Student: The target is a DUF1840 domain-containing protein from Vibrio: MLVKFSCKSYSNIIMFHDIASHMLKMMGQSTNIPGVIEAEDVPSALEHLQQSLKHESDLPEIESFEDDEDVMGNAVSLKNRALPLIELLSAASRDKCDVMWDKE

The starting nanobody is: QVQLQESGGGLVQAGGSLRLSCTASGRIDSDLIMGWFRQAPGKDREFVAAIMLRGGSADNAGSVKGRFTISRDNAKNTVYLQMNSLKPEDTAVYYCAAIDSGFAFSEVFIDYWGQGTQVTVSS

In silico complex, binder last:
């Protein structure tokens, strides 16, 4: 099943359901589909996602050695795979737009 | 680097079927997500279907559910779009798309595009 994230100021982001649910938990949100983050709460959701991605990656001291390909590869893969959603939330935060998700 | 080659487009009567193929060549990562977008004349490009090559998780856009099926053959680095019960509204250029890192299939974050194949459904 595919889940579509949308806001007024960015392209739609489509994710497989298991990944979308994991991202929603990392944003501090309900995993119910459909759902919405009101514009005033978007900055907080973005911050929670970024903090959660940092904690779910490998050890913090390994992150300070960002040039280590093996460890950085795992952390970069997780963060890079979330980058489209981070950019959608960032755009919505700047433009003060609601963020919505629903089944595609 | 990945290159995508579509095939299987053409002219078909409404109610008919076509099968599109997309073969990936070059350095293929097992984390590749492949899929299809389409663009009708004068309209925005829209998502059609995606499949994760790892594990084979697949789904379609709501507008084509029950009619279109995406599948894969990893030995050939090929994905297929089986299109059944075709309607004139399905007329578009169909683009194969791939992303080799990420959880999201987004037009803005597609790493590789095919050149497109025309599908025309006559009434």
């Amino acid at each position: 099943m595919l889940v579509k994230f949308s806001c007024k100021s960015y392209s739609n982001i489509i994710m497989f359901h298991d990944i979308a649910s994991h991202m929603l938990k990392m944003m501090g949100q309900s995993t119910n589909i459909p759902g919405v983050i009101e514009a005033e709460d978007v900055p907080s959701a973005l911050e929670h996602l970024q903090q959660s991605l940092k904690h779910e990656s490998d050890l913090p001291e390994i992150e300070s050695f960002e040039d280590d390909e093996d460890v950085m590869g795992n952390a970069v893969s997780l963060k890079n795979r979330a980058l489209p959603l981070i950019e959608l939330l960032s755009a919505a935060s700047r433009d003060k737009c609601d963020v919505m998700w629903d089944k595609e | 680097q990945v290159q995508l080659q579509e095939s299987g487009g053409g002219l078909v009567q409404a109610g008919g079927s076509l099968r599109l193929s997309c073969t990936a060549s070059g350095r293929i990562d097992s984390d590749l997500i492949m899929g299809w977008f389409r663009q009708a004349p004068g309209k925005d490009r829209e998502f059609v279907a995606a499949i994760m090559l790892r594990g084979g998780s697949a789904d379609n856009a709501g507008s084509v559910k029950g009619r279109f099926t995406i599948s894969r053959d990893n030995a050939k680095n090929t994905v297929y779009l089986q299109m059944n019960s075709l309607k004139p509204e399905d007329t578009a250029v169909y683009y194969c798309a791939a992303i080799d890192s990420g959880f999201a299939f987004s037009e803005v974050f597609i790493d590789y595009w095919g050149q497109g194949t025309q599908v025309t459904v006559s009434s």

Tutor: All structures and binding effects here are computed, not measured.

Student: The first step combines p.Asp59Ser, p.Gly102Met and p.Phe109Pro, numbered sequentially along the nanobody. Asp59 hydrogen-bonds to the backbone of target Met1 and Leu2, Gly102 grazes target Arg81, and Phe109 rests on target Leu83, Pro84 and Glu87. What happens?

Tutor: The combination is expected to reduce affinity sharply, so the starting design remains the current lead. No reliable binding pose emerges, and no single mutation can be blamed.

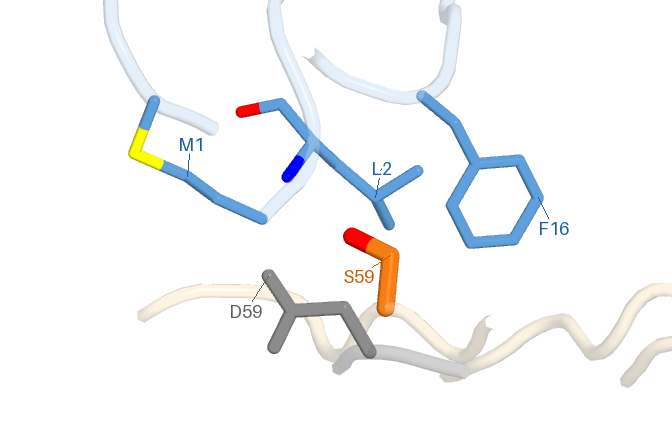
The p.Asp59Ser variant is overlaid on the earlier pose near Met1, Leu2 and Phe16, with the old side chain gray, the new one orange and target residues blue. Dashes in these pictures mark polar contacts in a single prediction; the text goes by what most predictions agree on, which may be fewer bonds.

Student: What about p.Met52Ile, p.Ala104Arg and p.Phe109Tyr together? Met52 touches target Phe16, Ala104 meets target Met15 and Pro84, and Phe109 sits as before.

Tutor: That is a large predicted loss, again without a dependable pose. Arginine may be too bulky for alanine's place, but this step cannot isolate it.

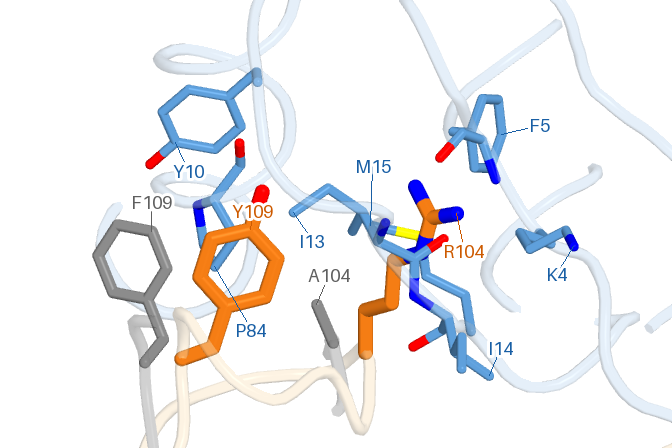
Mutations p.Ala104Arg and p.Phe109Tyr are overlaid on the earlier pose near target Ile13, Met15 and Pro84.

Student: And p.Phe109Glu alone, replacing the ring against target Leu83, Pro84 and Glu87?

Tutor: It is predicted to be damaging, and its placement is uncertain. Glutamate probably suits the nonpolar surface poorly and may be repelled by target Glu87.

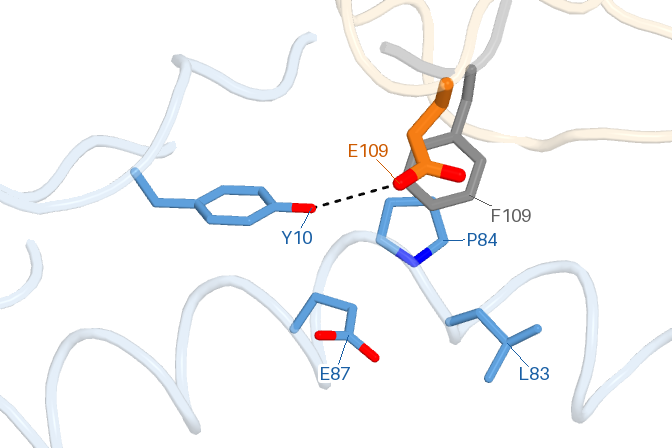
Mutation p.Phe109Glu appears with target Tyr10, Leu83, Pro84 and Glu87.

Student: How does p.Asp59Val fare? This CDR2 aspartate bonds to the backbone of target Met1 and Leu2.

Tutor: It is predicted to destabilize the complex severely, leaving no trustworthy pose. Valine's side chain cannot hydrogen-bond, so a polar anchor at the target's N-terminus is probably lost.

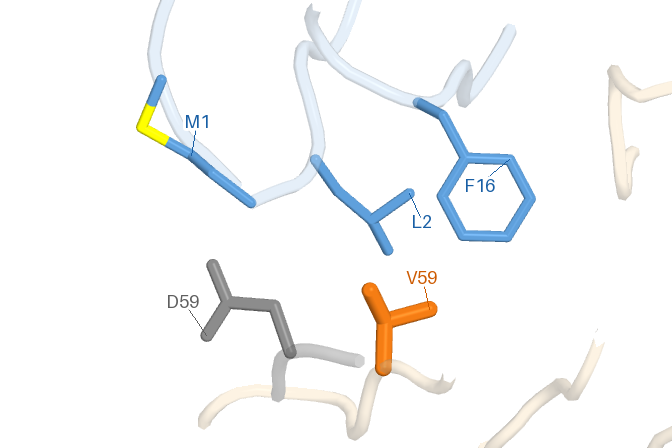
Mutation p.Asp59Val is shown beside target Met1, Leu2 and Phe16.

Student: Suppose p.Phe109Tyr comes alone, adding a hydroxyl to the ring on target Leu83, Pro84 and Glu87?

Tutor: It is predicted to be tolerated, with no real gain, and is not kept. Tyrosine still covers target Pro84 and Glu87 and hydrogen-bonds to the latter, but leaves Leu83. Those changes may cancel.

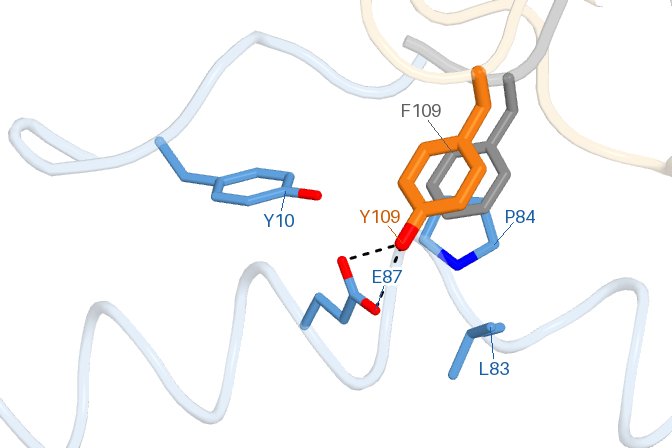
Mutation p.Phe109Tyr is drawn with target Tyr10, Leu83, Pro84 and Glu87.

Student: Next is p.Ala50Tyr in CDR2, where alanine only brushes target Phe16.

Tutor: Affinity is expected to fall steeply, and the nanobody has no convincing placement. There may be too little room for a ring here.

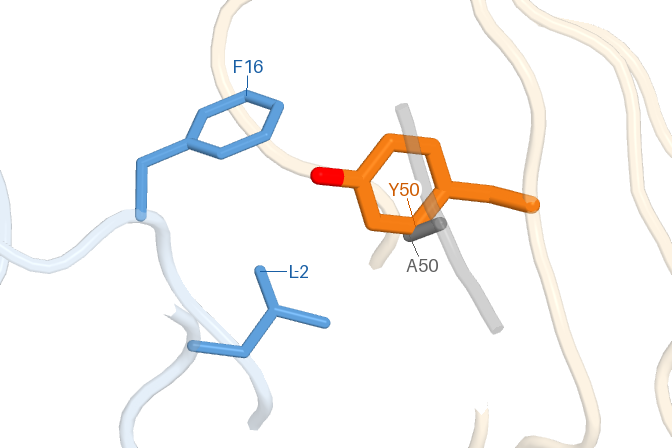
Mutation p.Ala50Tyr appears near target Leu2 and Phe16.

Student: What of p.Phe105Ile in CDR3? Phe105 makes a main-chain hydrogen bond with Ile14, in a target strand.

Tutor: This is expected to enhance affinity and becomes the current lead. Isoleucine keeps the bond and adds packing against target Ile14, although binder Asp59 loses its bond to target Met1. A beta-branched side chain probably suits this strand-like pairing.

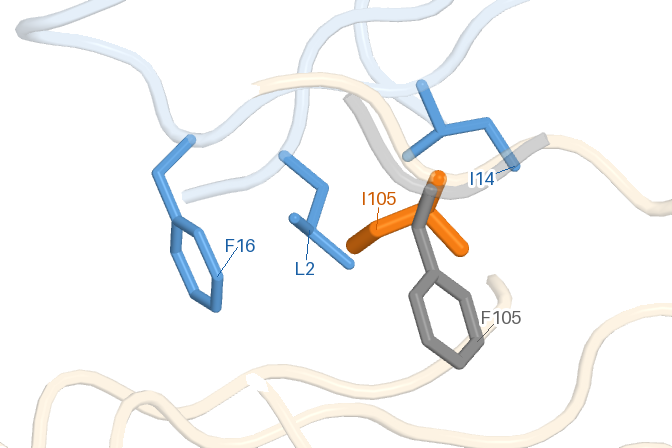
Mutation p.Phe105Ile is shown with target Leu2, Ile14 and Phe16.

Student: On that lead, what does p.Gly102Ser do? The glycine hardly reaches target Arg81.

Tutor: It brings a predicted gain and is carried forward. Serine nestles against Arg81 and Pro84 on a target helix, while binder Ala50 and Ile105 now contact target Phe16. A small side chain may fill a gap and steady the loop.

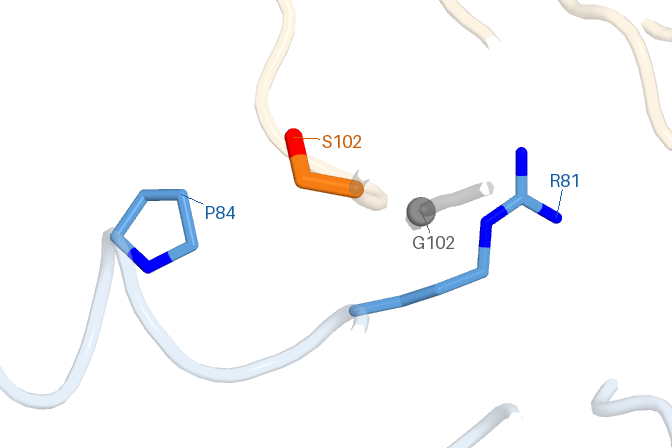
Mutation p.Gly102Ser appears beside target Arg81 and Pro84.

Student: Then comes p.Met52Phe, where methionine now lies against target Phe16 and Ile19.

Tutor: The predicted result is a loss. The ring keeps target Phe16 but misses Ile19, and binder Ala50 also parts from Phe16. Flexible methionine may fit better in this lead's arrangement.

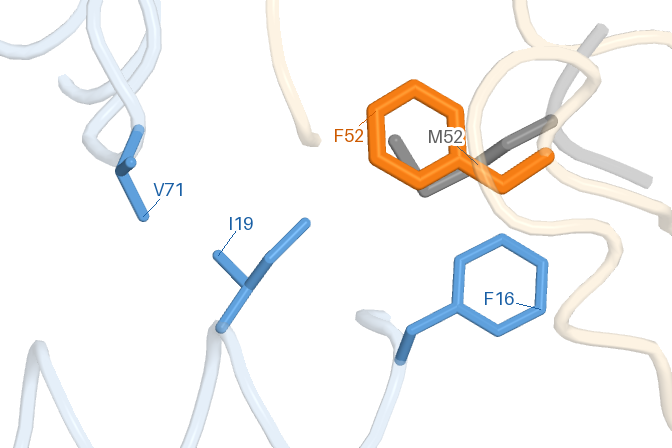
Mutation p.Met52Phe is drawn with target Phe16, Ile19 and Val71.

Student: And p.Ser101Tyr? This CDR3 serine just skims target Asn80 and Arg81.

Tutor: It is expected to reduce affinity. Tyrosine only grazes target Arg81, and binder Ser102 loses its contact there. The ring seems to disturb the loop without finding a partner.

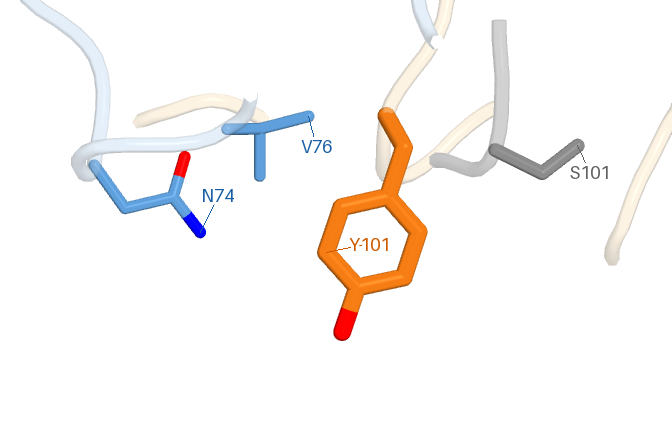
Mutation p.Ser101Tyr is shown near target Asn74 and Val76.

Student: What about p.Ala50Asn, now that the alanine sits against target Phe16?

Tutor: It is predicted to be highly damaging, with no credible pose. Since tyrosine also fares badly, the position probably needs something small, and perhaps nonpolar.

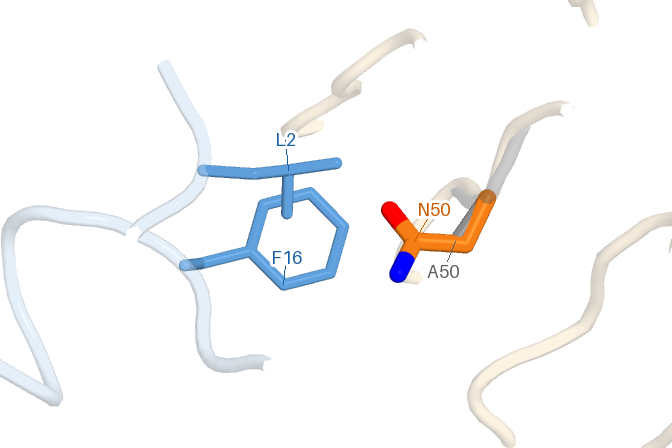
Mutation p.Ala50Asn is overlaid on the earlier pose near target Leu2 and Phe16.

Student: How about p.Phe109Leu? In this lead, Phe109 touches target Tyr10, Ile13 and Pro84.

Tutor: Predicted affinity is essentially unchanged, and the lead stands. Leucine retains only target Pro84, suggesting that nonpolar cover there matters more than aromaticity.

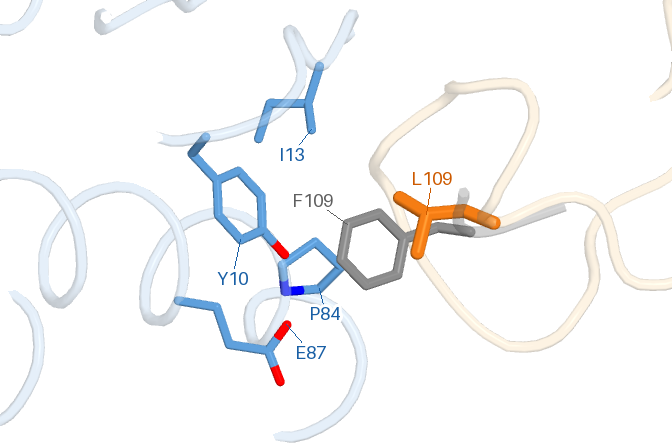
Mutation p.Phe109Leu appears with target Tyr10, Ile13, Pro84 and Glu87.

Student: The next step joins p.Asp31Gly, p.Ser101Arg and p.Phe109Tyr. Asp31 in CDR1 touches and hydrogen-bonds to target Arg81, Ser101 skims target Asn80 and Arg81, and Phe109 meets target Tyr10, Ile13 and Pro84.

Tutor: Together they are predicted to stabilize the complex greatly, and all enter the current lead. Arg101 forms a salt bridge with target Asp70 and a backbone hydrogen bond with target Arg81. Tyr109 hydrogen-bonds to target Tyr10 and Glu87 while still covering Ile13 and Pro84. Gly31 barely reaches target Val71, but neighbouring Leu32 now settles on target Phe65 and Arg81. Charge pairing may help, and tyrosine alone is neutral in the starting design, but the credit cannot be divided.

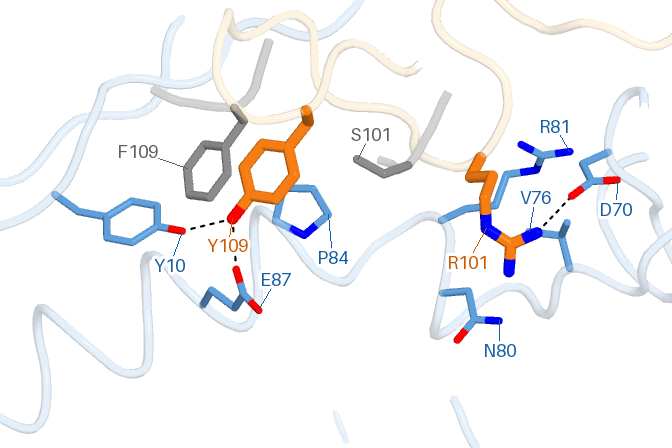
Mutations p.Phe109Tyr and p.Ser101Arg are shown with target Tyr10, Asp70, Arg81 and Glu87.

Student: What does p.Gly55Ser do to that lead? This CDR2 glycine has no lasting contact with the target.

Tutor: It is predicted to destabilize the complex. Serine makes no stable contact either, while binder Leu32 leaves target Phe65 and Arg81. Local contacts don't explain the loss, though the loop may need glycine's flexibility.

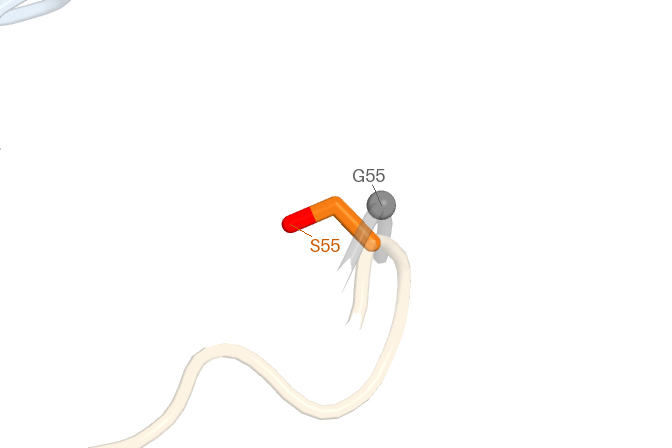
Mutation p.Gly55Ser is shown with no target residue close enough to draw.

Student: And p.Phe103Val? This CDR3 ring sits among target Met15, Ile19, Met23, Ile62, Phe65, Leu78 and Arg81, with a main-chain bond to Arg81.

Tutor: Here there is a predicted loss. Valine preserves the bond but reaches only target Ile19 and Arg81, probably leaving a hydrophobic pocket underfilled.

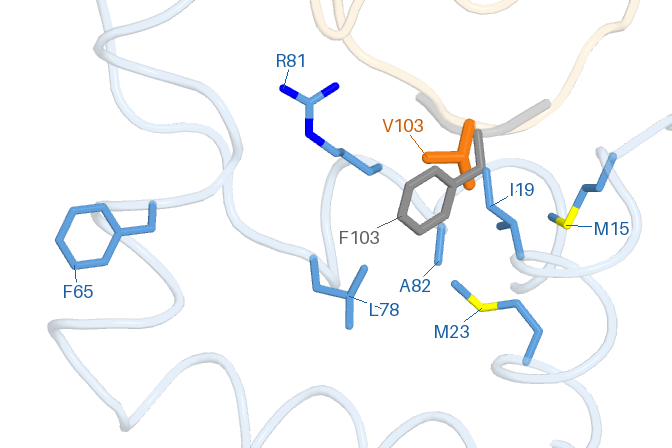
Mutation p.Phe103Val is drawn among target Met15, Ile19, Met23, Phe65, Leu78 and Arg81.

Student: What does p.Met52Phe do on the present lead, where methionine still touches target Phe16 and Ile19?

Tutor: This time it is predicted to be tolerated, though it is not adopted. The ring keeps target Phe16 and trades Ile19 for Phe65. That replacement contact, absent earlier, may explain the different outcome.

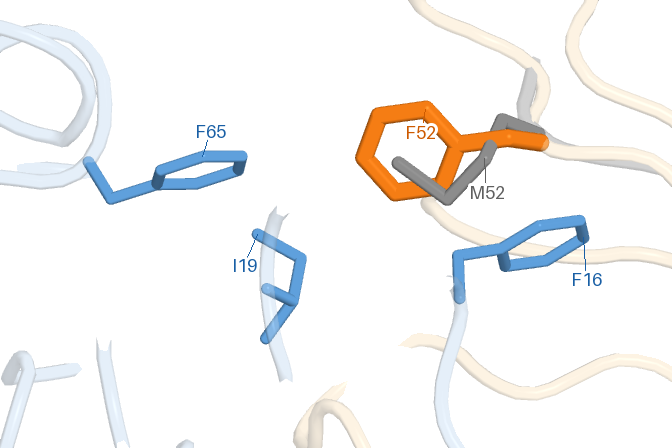
Mutation p.Met52Phe appears with target Phe16, Ile19 and Phe65.

Student: Consider p.Ser57Arg, p.Arg101Asn and p.Phe103Leu together. Ser57 touches target Phe16, Arg101 pairs with target Asp70, and Phe103 occupies the pocket.

Tutor: The set is expected to reduce affinity. Arg57 keeps target Phe16 and gains a salt bridge with target Asp18, but Asn101 loses the Asp70 pairing. Leu103 keeps its main-chain bond yet contacts only target Ile19, Phe65 and Arg81. Either loss could outweigh the new bridge.

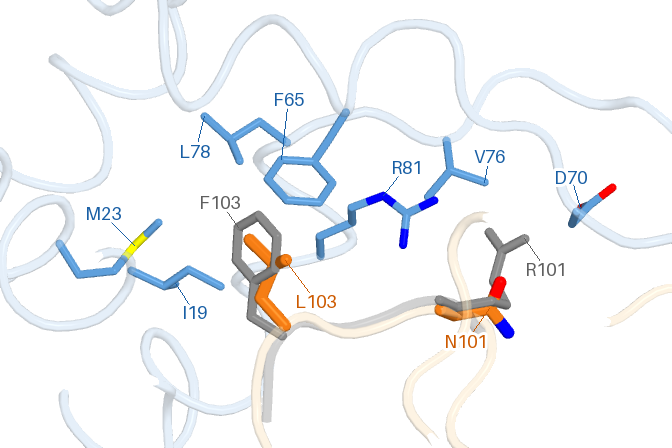
Mutations p.Phe103Leu and p.Arg101Asn are shown with target Ile19, Phe65, Asp70 and Arg81.

Student: What about p.Ala104Gly? The alanine now lies against target Ile13 and Pro84.

Tutor: Removing that methyl is predicted to be damaging. Glycine only brushes the surrounding residues, and binder Ser106 loses contact with target Ile13. The methyl probably fills a small space and restrains the loop.

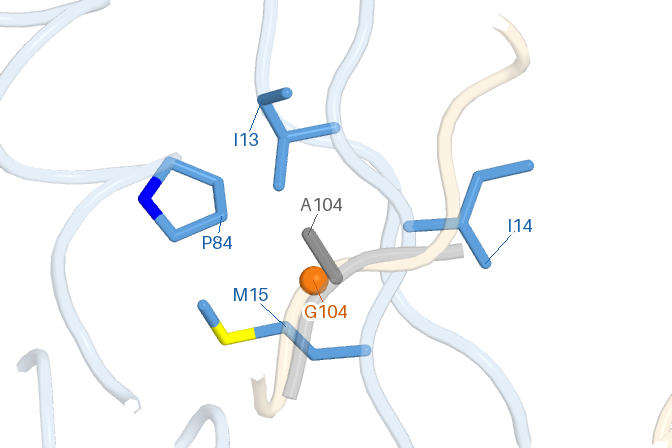
Mutation p.Ala104Gly appears with target Ile13, Ile14, Met15 and Pro84.

Student: And p.Tyr112Trp, where the CDR3 tyrosine leans on target Val71?

Tutor: The predicted effect is neutral, so tyrosine stays. Tryptophan touches the same valine, and its extra surface apparently adds little.

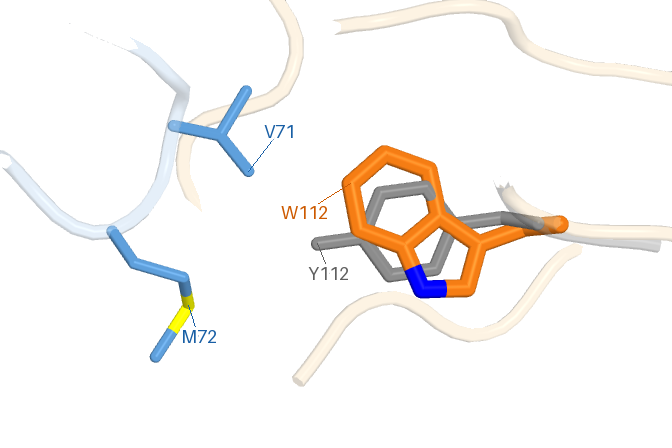
Mutation p.Tyr112Trp is drawn beside target Val71 and Met72.

Student: Which design comes out best overall?

Tutor: The current lead, carrying p.Asp31Gly, p.Ser101Arg, p.Gly102Ser, p.Phe105Ile and p.Phe109Tyr. It has a confidently modelled interface and a large predicted gain over the start.

Its sequence is: QVQLQESGGGLVQAGGSLRLSCTASGRIDSGLIMGWFRQAPGKDREFVAAIMLRGGSADNAGSVKGRFTISRDNAKNTVYLQMNSLKPEDTAVYYCAAIDRSFAISEVYIDYWGQGTQVTVSS

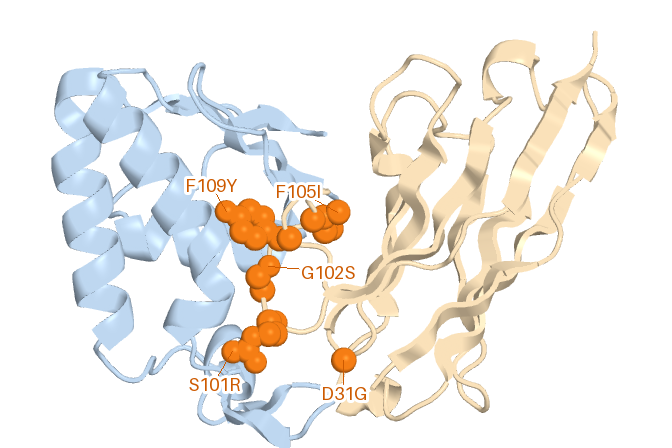
The whole final complex shows the target in pale blue, the binder in pale orange and the side chains that differ from the start as orange spheres.

Student: So what does this target want from a binder?

Tutor: The predictions favor an interface carried mainly by CDR3. Binder Phe103 fills the hydrophobic pocket lined by target Ile19, Met23, Phe65 and Leu78, flanked by small side chains at Ser102 and Ala104. Beta-branched Ile105 pairs with the target strand at Ile14. Position 109 suits a ring or leucine over target Pro84. Arg101 opposite target Asp70 and Gly31 belong to the best combination, though neither is assessed alone.

In CDR2, they favor small Ala50 and flexible Met52 against target Phe16, glycine at 55, and Asp59 bonding to the target's N-terminal backbone. They argue against enlarging binder position 50, shrinking 103 or 104, and placing valine at 59, tyrosine at 101 or a negative charge at 109.